# Binding a strand edge on ferrous iron transport protein A

An exposed strand edge poses an awkward chemical problem: its backbone already hydrogen-bonds to water, and a binder must replace those bonds while accommodating the oily and charged side chains nearby. Here the edge belonged to ferrous iron transport protein A from Archaeoglobi, and the binder was a 74-residue miniprotein.

Target sequence: MVTTLDSAEGKVKIMGIVGGKGFVRRLADMGLMPGKVVEVVSKGPPIVVRVMDSEIAIGRGIARKILVEVLNG

Starting binder: GPWEPDVVSVRRPDGSTGIVNATKRLISDEGEKPIYDYEIVTKKGRIARFLFDENEDPLNTPVPLPADDVPPPQ

All structures, and all judgments of stronger, weaker or unchanged binding, were computed rather than measured. Each candidate carried mutations in the binder and was compared with its parent, the best design so far, which I call the incumbent.

## The paired strand and its neighbouring helices

Ala48Ile/Arg49Pro gave what was predicted to be a far better binder than the start. Arg49 had put a positive charge near target Arg26. Proline removed it, kept the backbone hydrogen bond to target Ala57, and rested against target Met30 and Ile56, while Ile48 only grazed the surface. Relief of repulsion was a plausible reason, though neither mutation was tested alone. Both were carried forward.

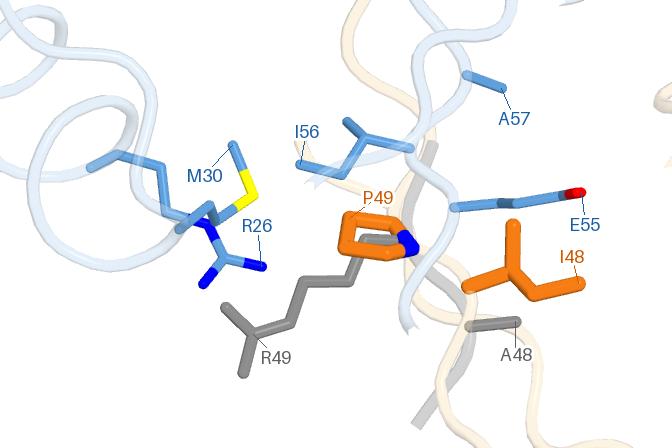
Arg49Pro and Ala48Ile near target Arg26, Met30, Ile56 and Ala57, with old side chains gray, new ones orange and target residues blue. Each close-up shows one of several predicted models, with close polar atoms joined by dashes; some don't hold up in repeat predictions, and the text doesn't count them.

Ser28Asp/Asp37Glu/Phe50Ile produced tighter predicted binding than the incumbent and replaced it. Where Ser28 had no steady partner, Asp28 lay against target Gly20 and hydrogen-bonded to the backbone of Gly22 and Phe23, as suits a carboxylate at the start of a helix. Glu37 preserved the salt bridge to target Arg26, and Ile50 kept target Ala57 while releasing Pro46. Salt bridges also formed to target Lys65 and Glu55.

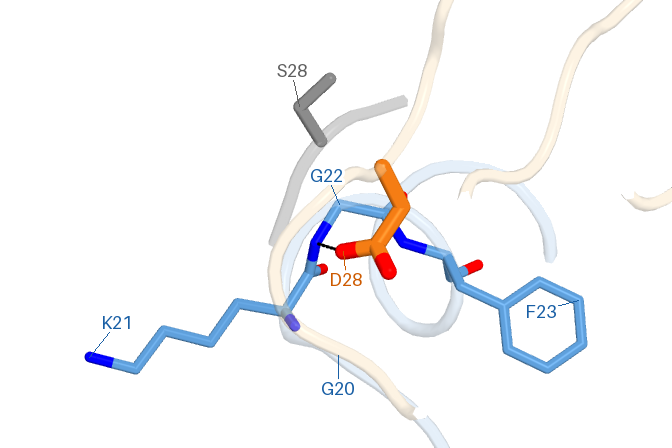
Ser28Asp beside target Gly20, Lys21, Gly22 and Phe23.

I read Ile50Tyr/Thr61Leu as a large loss for predicted binding. Tyr50 reached target Pro46, while Leu61 gave up that residue and retained only its neighbour Pro45. The ring may have competed with the binder's loop for room.

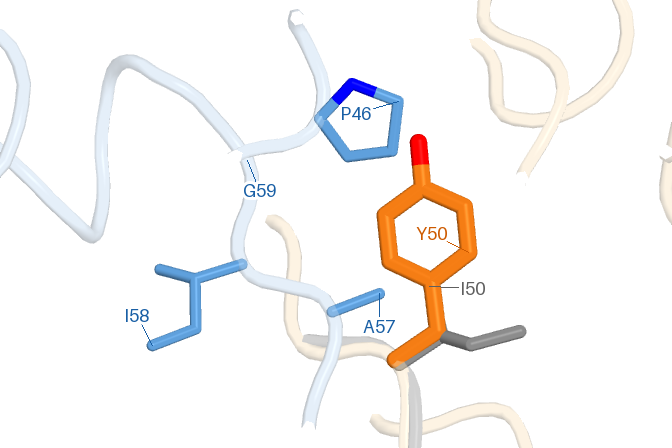
Ile50Tyr with target Pro46, Ala57 and Gly59.

After Gly18Val/Leu51Ile, the modelled binder held on more tightly, and this became the incumbent. Both residues at position 51 made backbone hydrogen bonds with target Ala57 and Gly59, but isoleucine added side-chain contact with target Met30 and Ile62. Val18 had no steady target contact, yet it could have helped, since valine favors a strand more than glycine does.

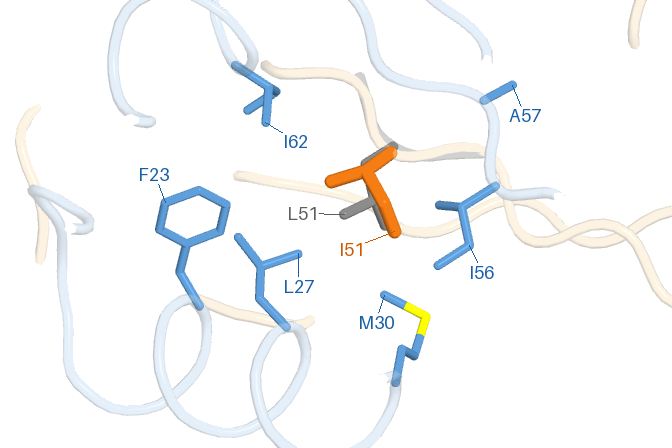
Leu51Ile among target Phe23, Met30, Ala57 and Ile62.

Glu37Ile/Ile51Ala/Pro64Asp was predicted to bind far more poorly. Ile37 could not form the salt bridge to target Arg26, and Ala51 kept the backbone pairing but fell short of target Met30 and Ile62. Asp64 exchanged nonpolar contact with target Pro46 and Val48 for a hydrogen bond to Ser42.

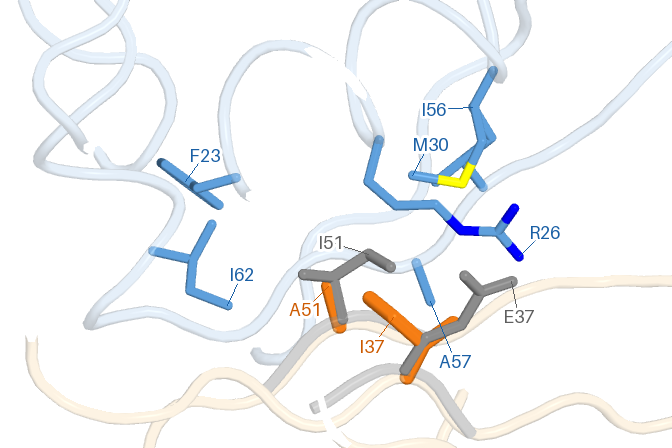
Ile51Ala and Glu37Ile with target Arg26, Met30 and Ile62.

Compared with the incumbent, Ser16Thr/Ile50Tyr/Ala67Asp produced much looser computed binding. Of these residues only Tyr50 steadily met the target, again reaching Pro46, which binder Thr61 and Pro64 both lost. That strengthened my suspicion of crowding without isolating the tyrosine.

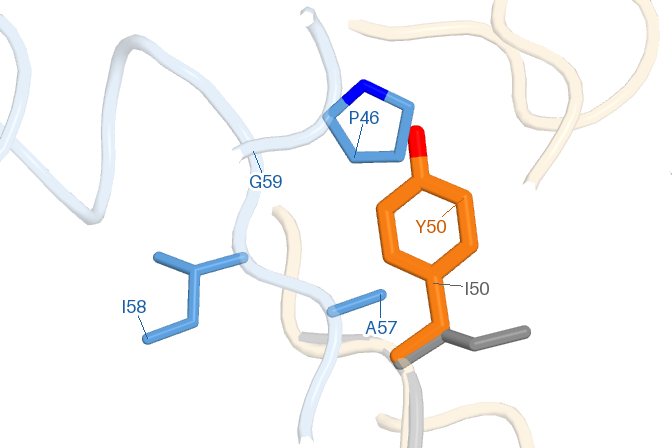
Ile50Tyr beside target Pro46, Ala57 and Ile58.

To my eye, Arg25Pro/Ile50Met/Ile51Pro was a severe predicted loss. The complex could not be modelled reliably, leaving no contacts to interpret. Proline lacks an amide hydrogen, so at position 51 it may have broken the strand pairing.

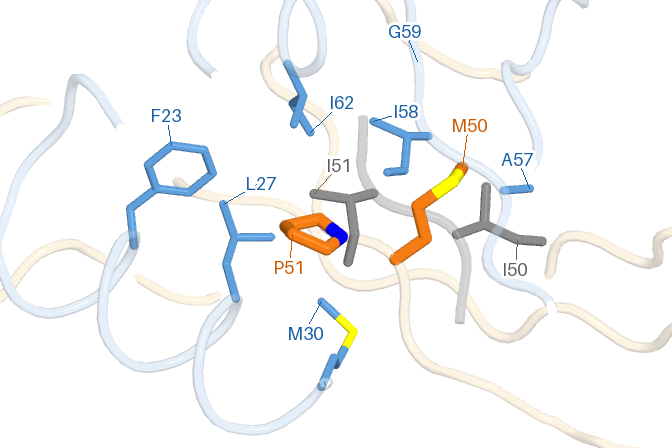
Ile51Pro and Ile50Met with target Met30, Ala57 and Gly59.

## The helix faces and flanking loops

With Asp28Lys/Ile35Leu, the binder was expected to hold on more loosely. Lys28 lost the hydrogen bonds to target Gly22 and Phe23, whose backbone amides need an acceptor. Leu35 stayed against target Phe23 but no longer reached Ile62.

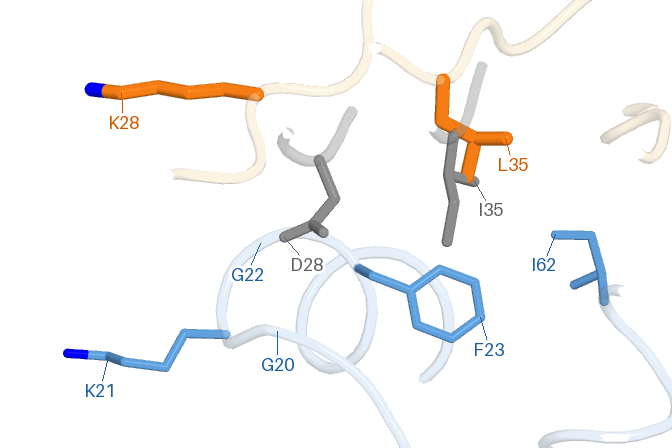
Asp28Lys and Ile35Leu near target Gly22, Phe23 and Ile62.

Arg25Trp/Val63Trp made a far poorer binder in the prediction. Trp25 removed a like charge near target Arg26 but found no lasting partner, and Trp63 met target Pro46 and Gly59 in place of Ala57. The binder shifted, perhaps to accommodate that bulk, and its Asp28 lost the hydrogen bonds to the helix.

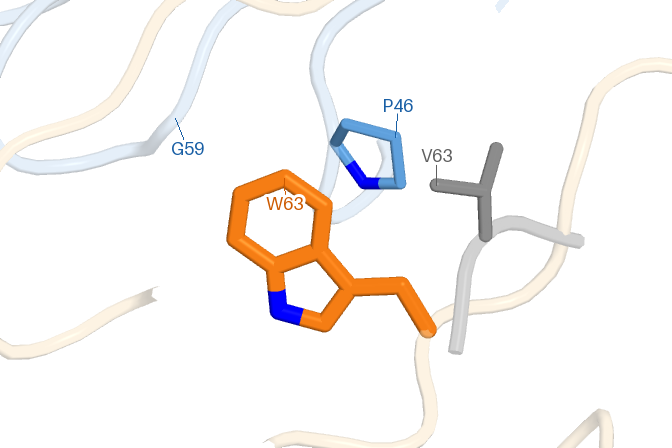
Val63Trp near target Pro46 and Gly59, with the old binder laid onto the new pose.

Glu32Thr/Glu37Arg/Asp53Thr produced looser predicted binding than the incumbent. The salt bridges from Glu32 to target Lys65 and from Glu37 to target Arg26 disappeared. Arg37 settled on target Met30 and Thr53 on target Gly61 and Ile62, apparently too little compensation.

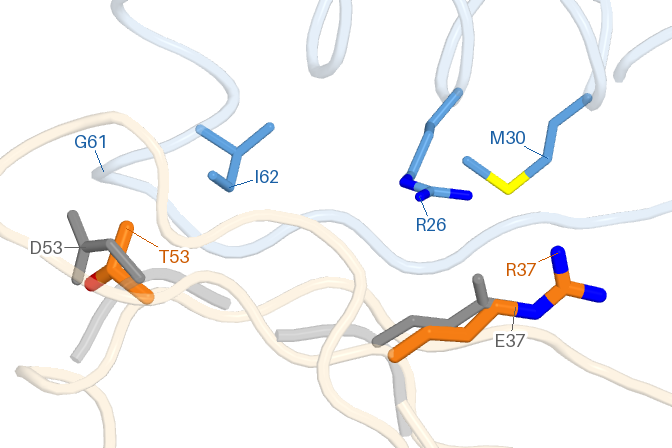
Asp53Thr and Glu37Arg with target Arg26, Met30, Gly61 and Ile62.

I took Ile48Pro/Asp53Asn as a large loss for computed binding. Both positions only brushed the target before and after, so their contacts explained little. Binder Arg46 lost its salt bridge to target Glu55, possibly because the nearby Pro48 distorted the strand.

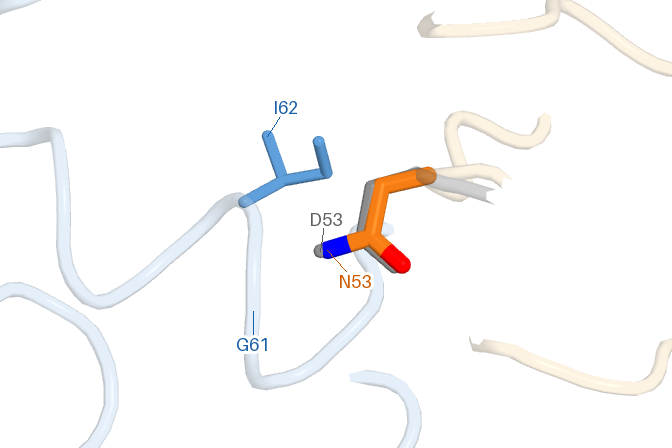
Asp53Asn beside target Gly61 and Ile62.

After Glu37Lys/Val63Ser, the modelled grip was much looser. Lys37 lay on target Met30 instead of pairing with Arg26, and Ser63 only skimmed target Ala57, which valine had covered. As in the other candidates lacking an acid at 37, binder Asp28 lost its hydrogen bond to target Gly22, suggesting that these anchors were coupled.

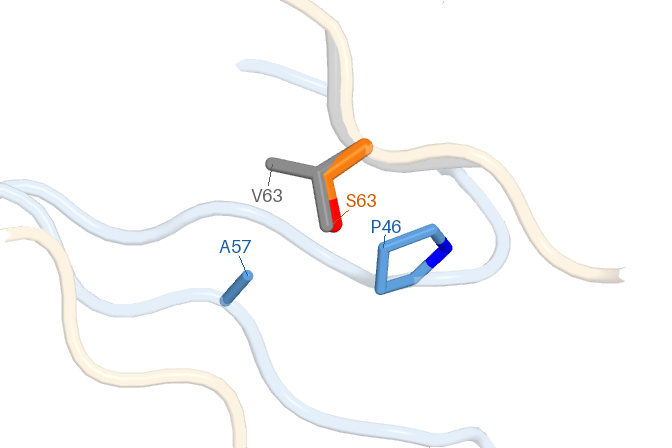
Val63Ser near target Pro46 and Ala57.

Asp28Asn/Gly31Tyr/Ile50Glu was expected to be a far weaker binder. Neutral Asn28 still touched target Gly22 but made none of aspartate's hydrogen bonds, and charged Glu50 abandoned target Ala57. Tyr31 gained contact with target Gly20, which seemingly could not offset these losses.

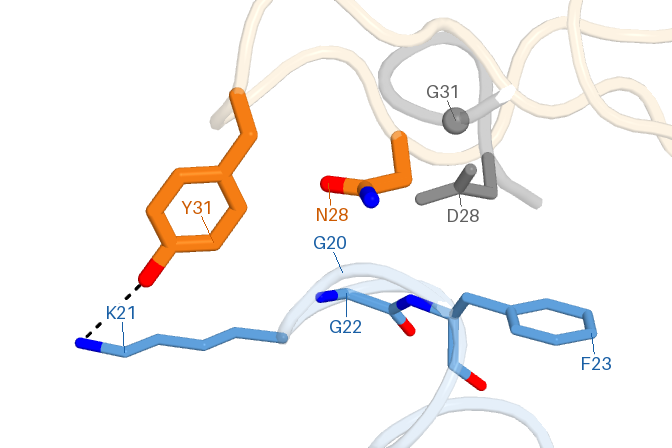
Asp28Asn and Gly31Tyr beside target Gly20, Gly22 and Phe23.

## The hydrophobic patch and its polar rim

Relative to the incumbent, Ile51Leu/Glu56Leu produced much weaker predicted binding. Leu51 kept the strand pairing and target Ile62 but lost Met30. Leu56 dropped glutamate's hydrogen bond to the backbone of target Arg60, and the salt bridge to target Lys65 also went.

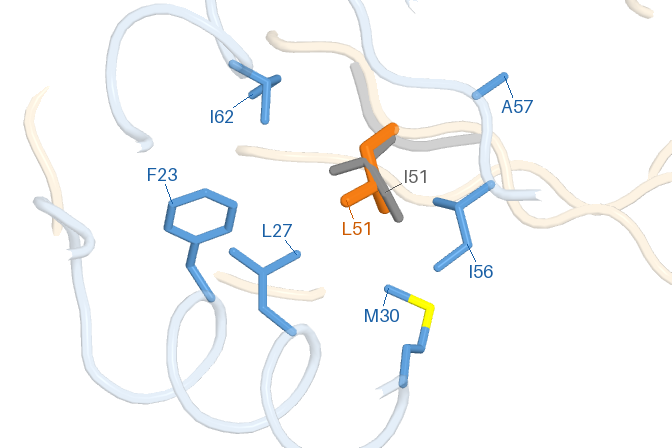
Ile51Leu among target Met30, Ile56 and Ile62.

As I saw it, Ile51Tyr/Asp53Thr/Val63Tyr was a heavy predicted loss. Tyr51 spread across target Phe23, Met30 and Ile56 and hydrogen-bonded to Arg26, Thr53 met target Ile62, and Tyr63 hydrogen-bonded to target Glu55. Meanwhile binder Pro49 and Pro64 lost target Met30 and Pro46, respectively, so the rings may have displaced more useful contacts.

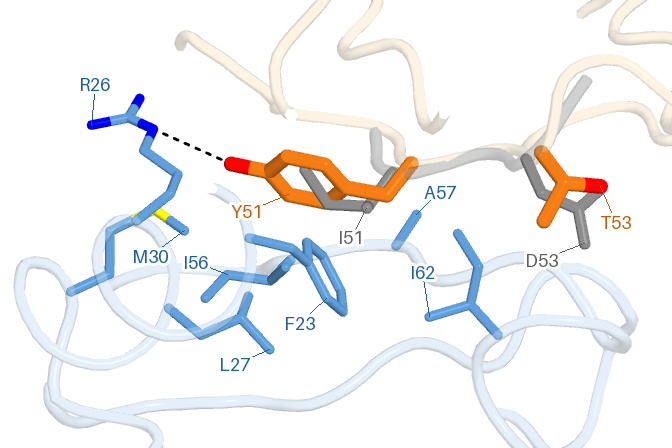
Ile51Tyr and Asp53Thr with target Phe23, Arg26, Met30 and Ile62.

After Ile47Tyr/Ile48Arg/Pro64Ile, the binder was computed to hold far more loosely. Tyr47 remained marginal. Arg48 gained a salt bridge to target Glu55, but binder Arg46 lost its own, and binder Glu39 parted from target Arg26. Ile64 also surrendered proline's seat on target Pro46 and Val48.

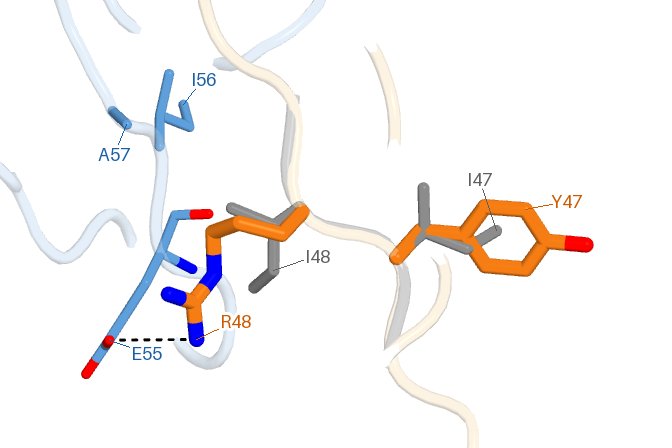
Ile48Arg and Ile47Tyr along target Glu55, Ile56 and Ala57.

Arg46Met/Glu56Gln was predicted to be on par with the incumbent, which stayed. Met46 gave up the salt bridge to target Glu55, while Gln56 kept the hydrogen bond to target Arg60 and added contact with Gly59. Either those charges mattered little or the effects cancelled.

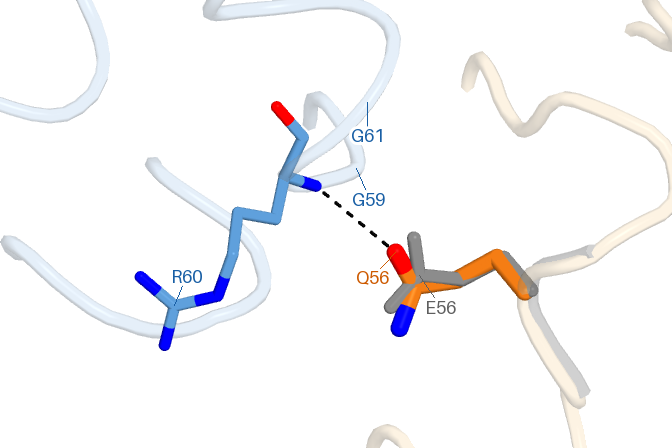
Glu56Gln beside target Gly59, Arg60 and Gly61.

Ile51Phe/Glu56Arg produced roughly equivalent computed binding and was not adopted. Phe51 preserved the strand pairing and lay against target Arg26, Leu27, Met30 and Ile56, whereas Arg56 lost the hydrogen bond to target Arg60. A ring could evidently fit here, though any benefit may have been masked.

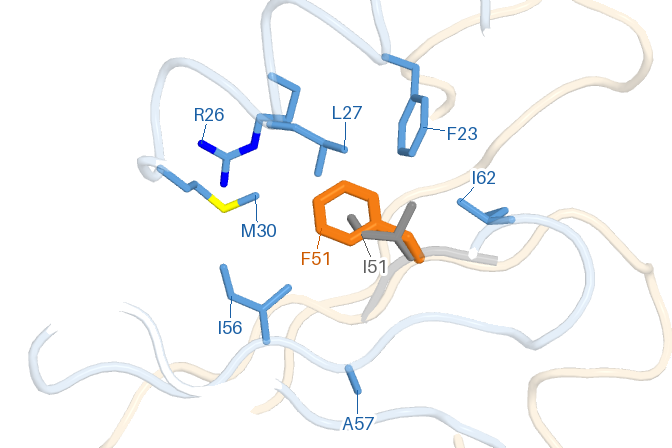
Ile51Phe among target Arg26, Leu27, Met30 and Ile56.

## The whole interface

The best design was the fourth candidate, which carried Gly18Val/Ser28Asp/Asp37Glu/Ala48Ile/Arg49Pro/Phe50Ile/Leu51Ile. It was predicted to bind far better than the start, through a confidently modelled interface.

Final binder: GPWEPDVVSVRRPDGSTVIVNATKRLIDDEGEKPIYEYEIVTKKGRIIPIIFDENEDPLNTPVPLPADDVPPPQ

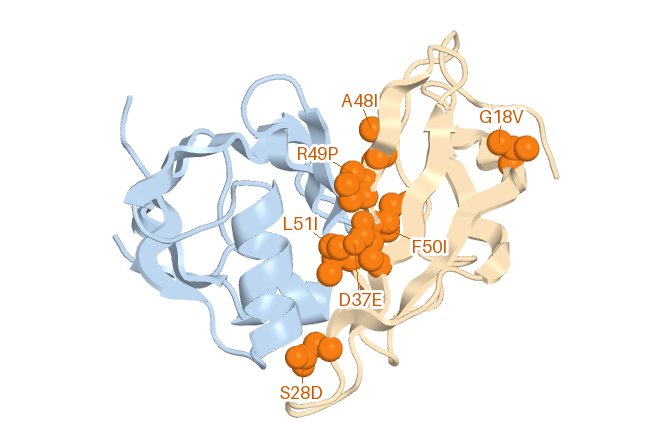
The final complex, with the target pale blue, the binder pale orange and side chains that differ from the start as orange spheres.

The predictions favored a binder strand paired through positions 49 and 51 with target Ala57 and Gly59. Proline suited 49, isoleucine suited 50, and isoleucine or perhaps phenylalanine at 51 covered target Met30. Around this core they favored Asp28 at the start of the target's helix, acids at 37 and 39 facing target Arg26 and at 32 facing target Lys65, and compact nonpolar Val63 and Pro64 in the binder's loop. The charges at binder positions 46 and 56 looked more negotiable.

They disfavored candidates with positive charge at binder positions 28, 37 or 49, tyrosine or glutamate at 50, large rings or serine at 63, and proline at 48 or 51. Because mutations always came in groups, each preference remained an inference, but together they pointed to an intact strand pairing, snug hydrophobic side chains and acids facing the target's helices.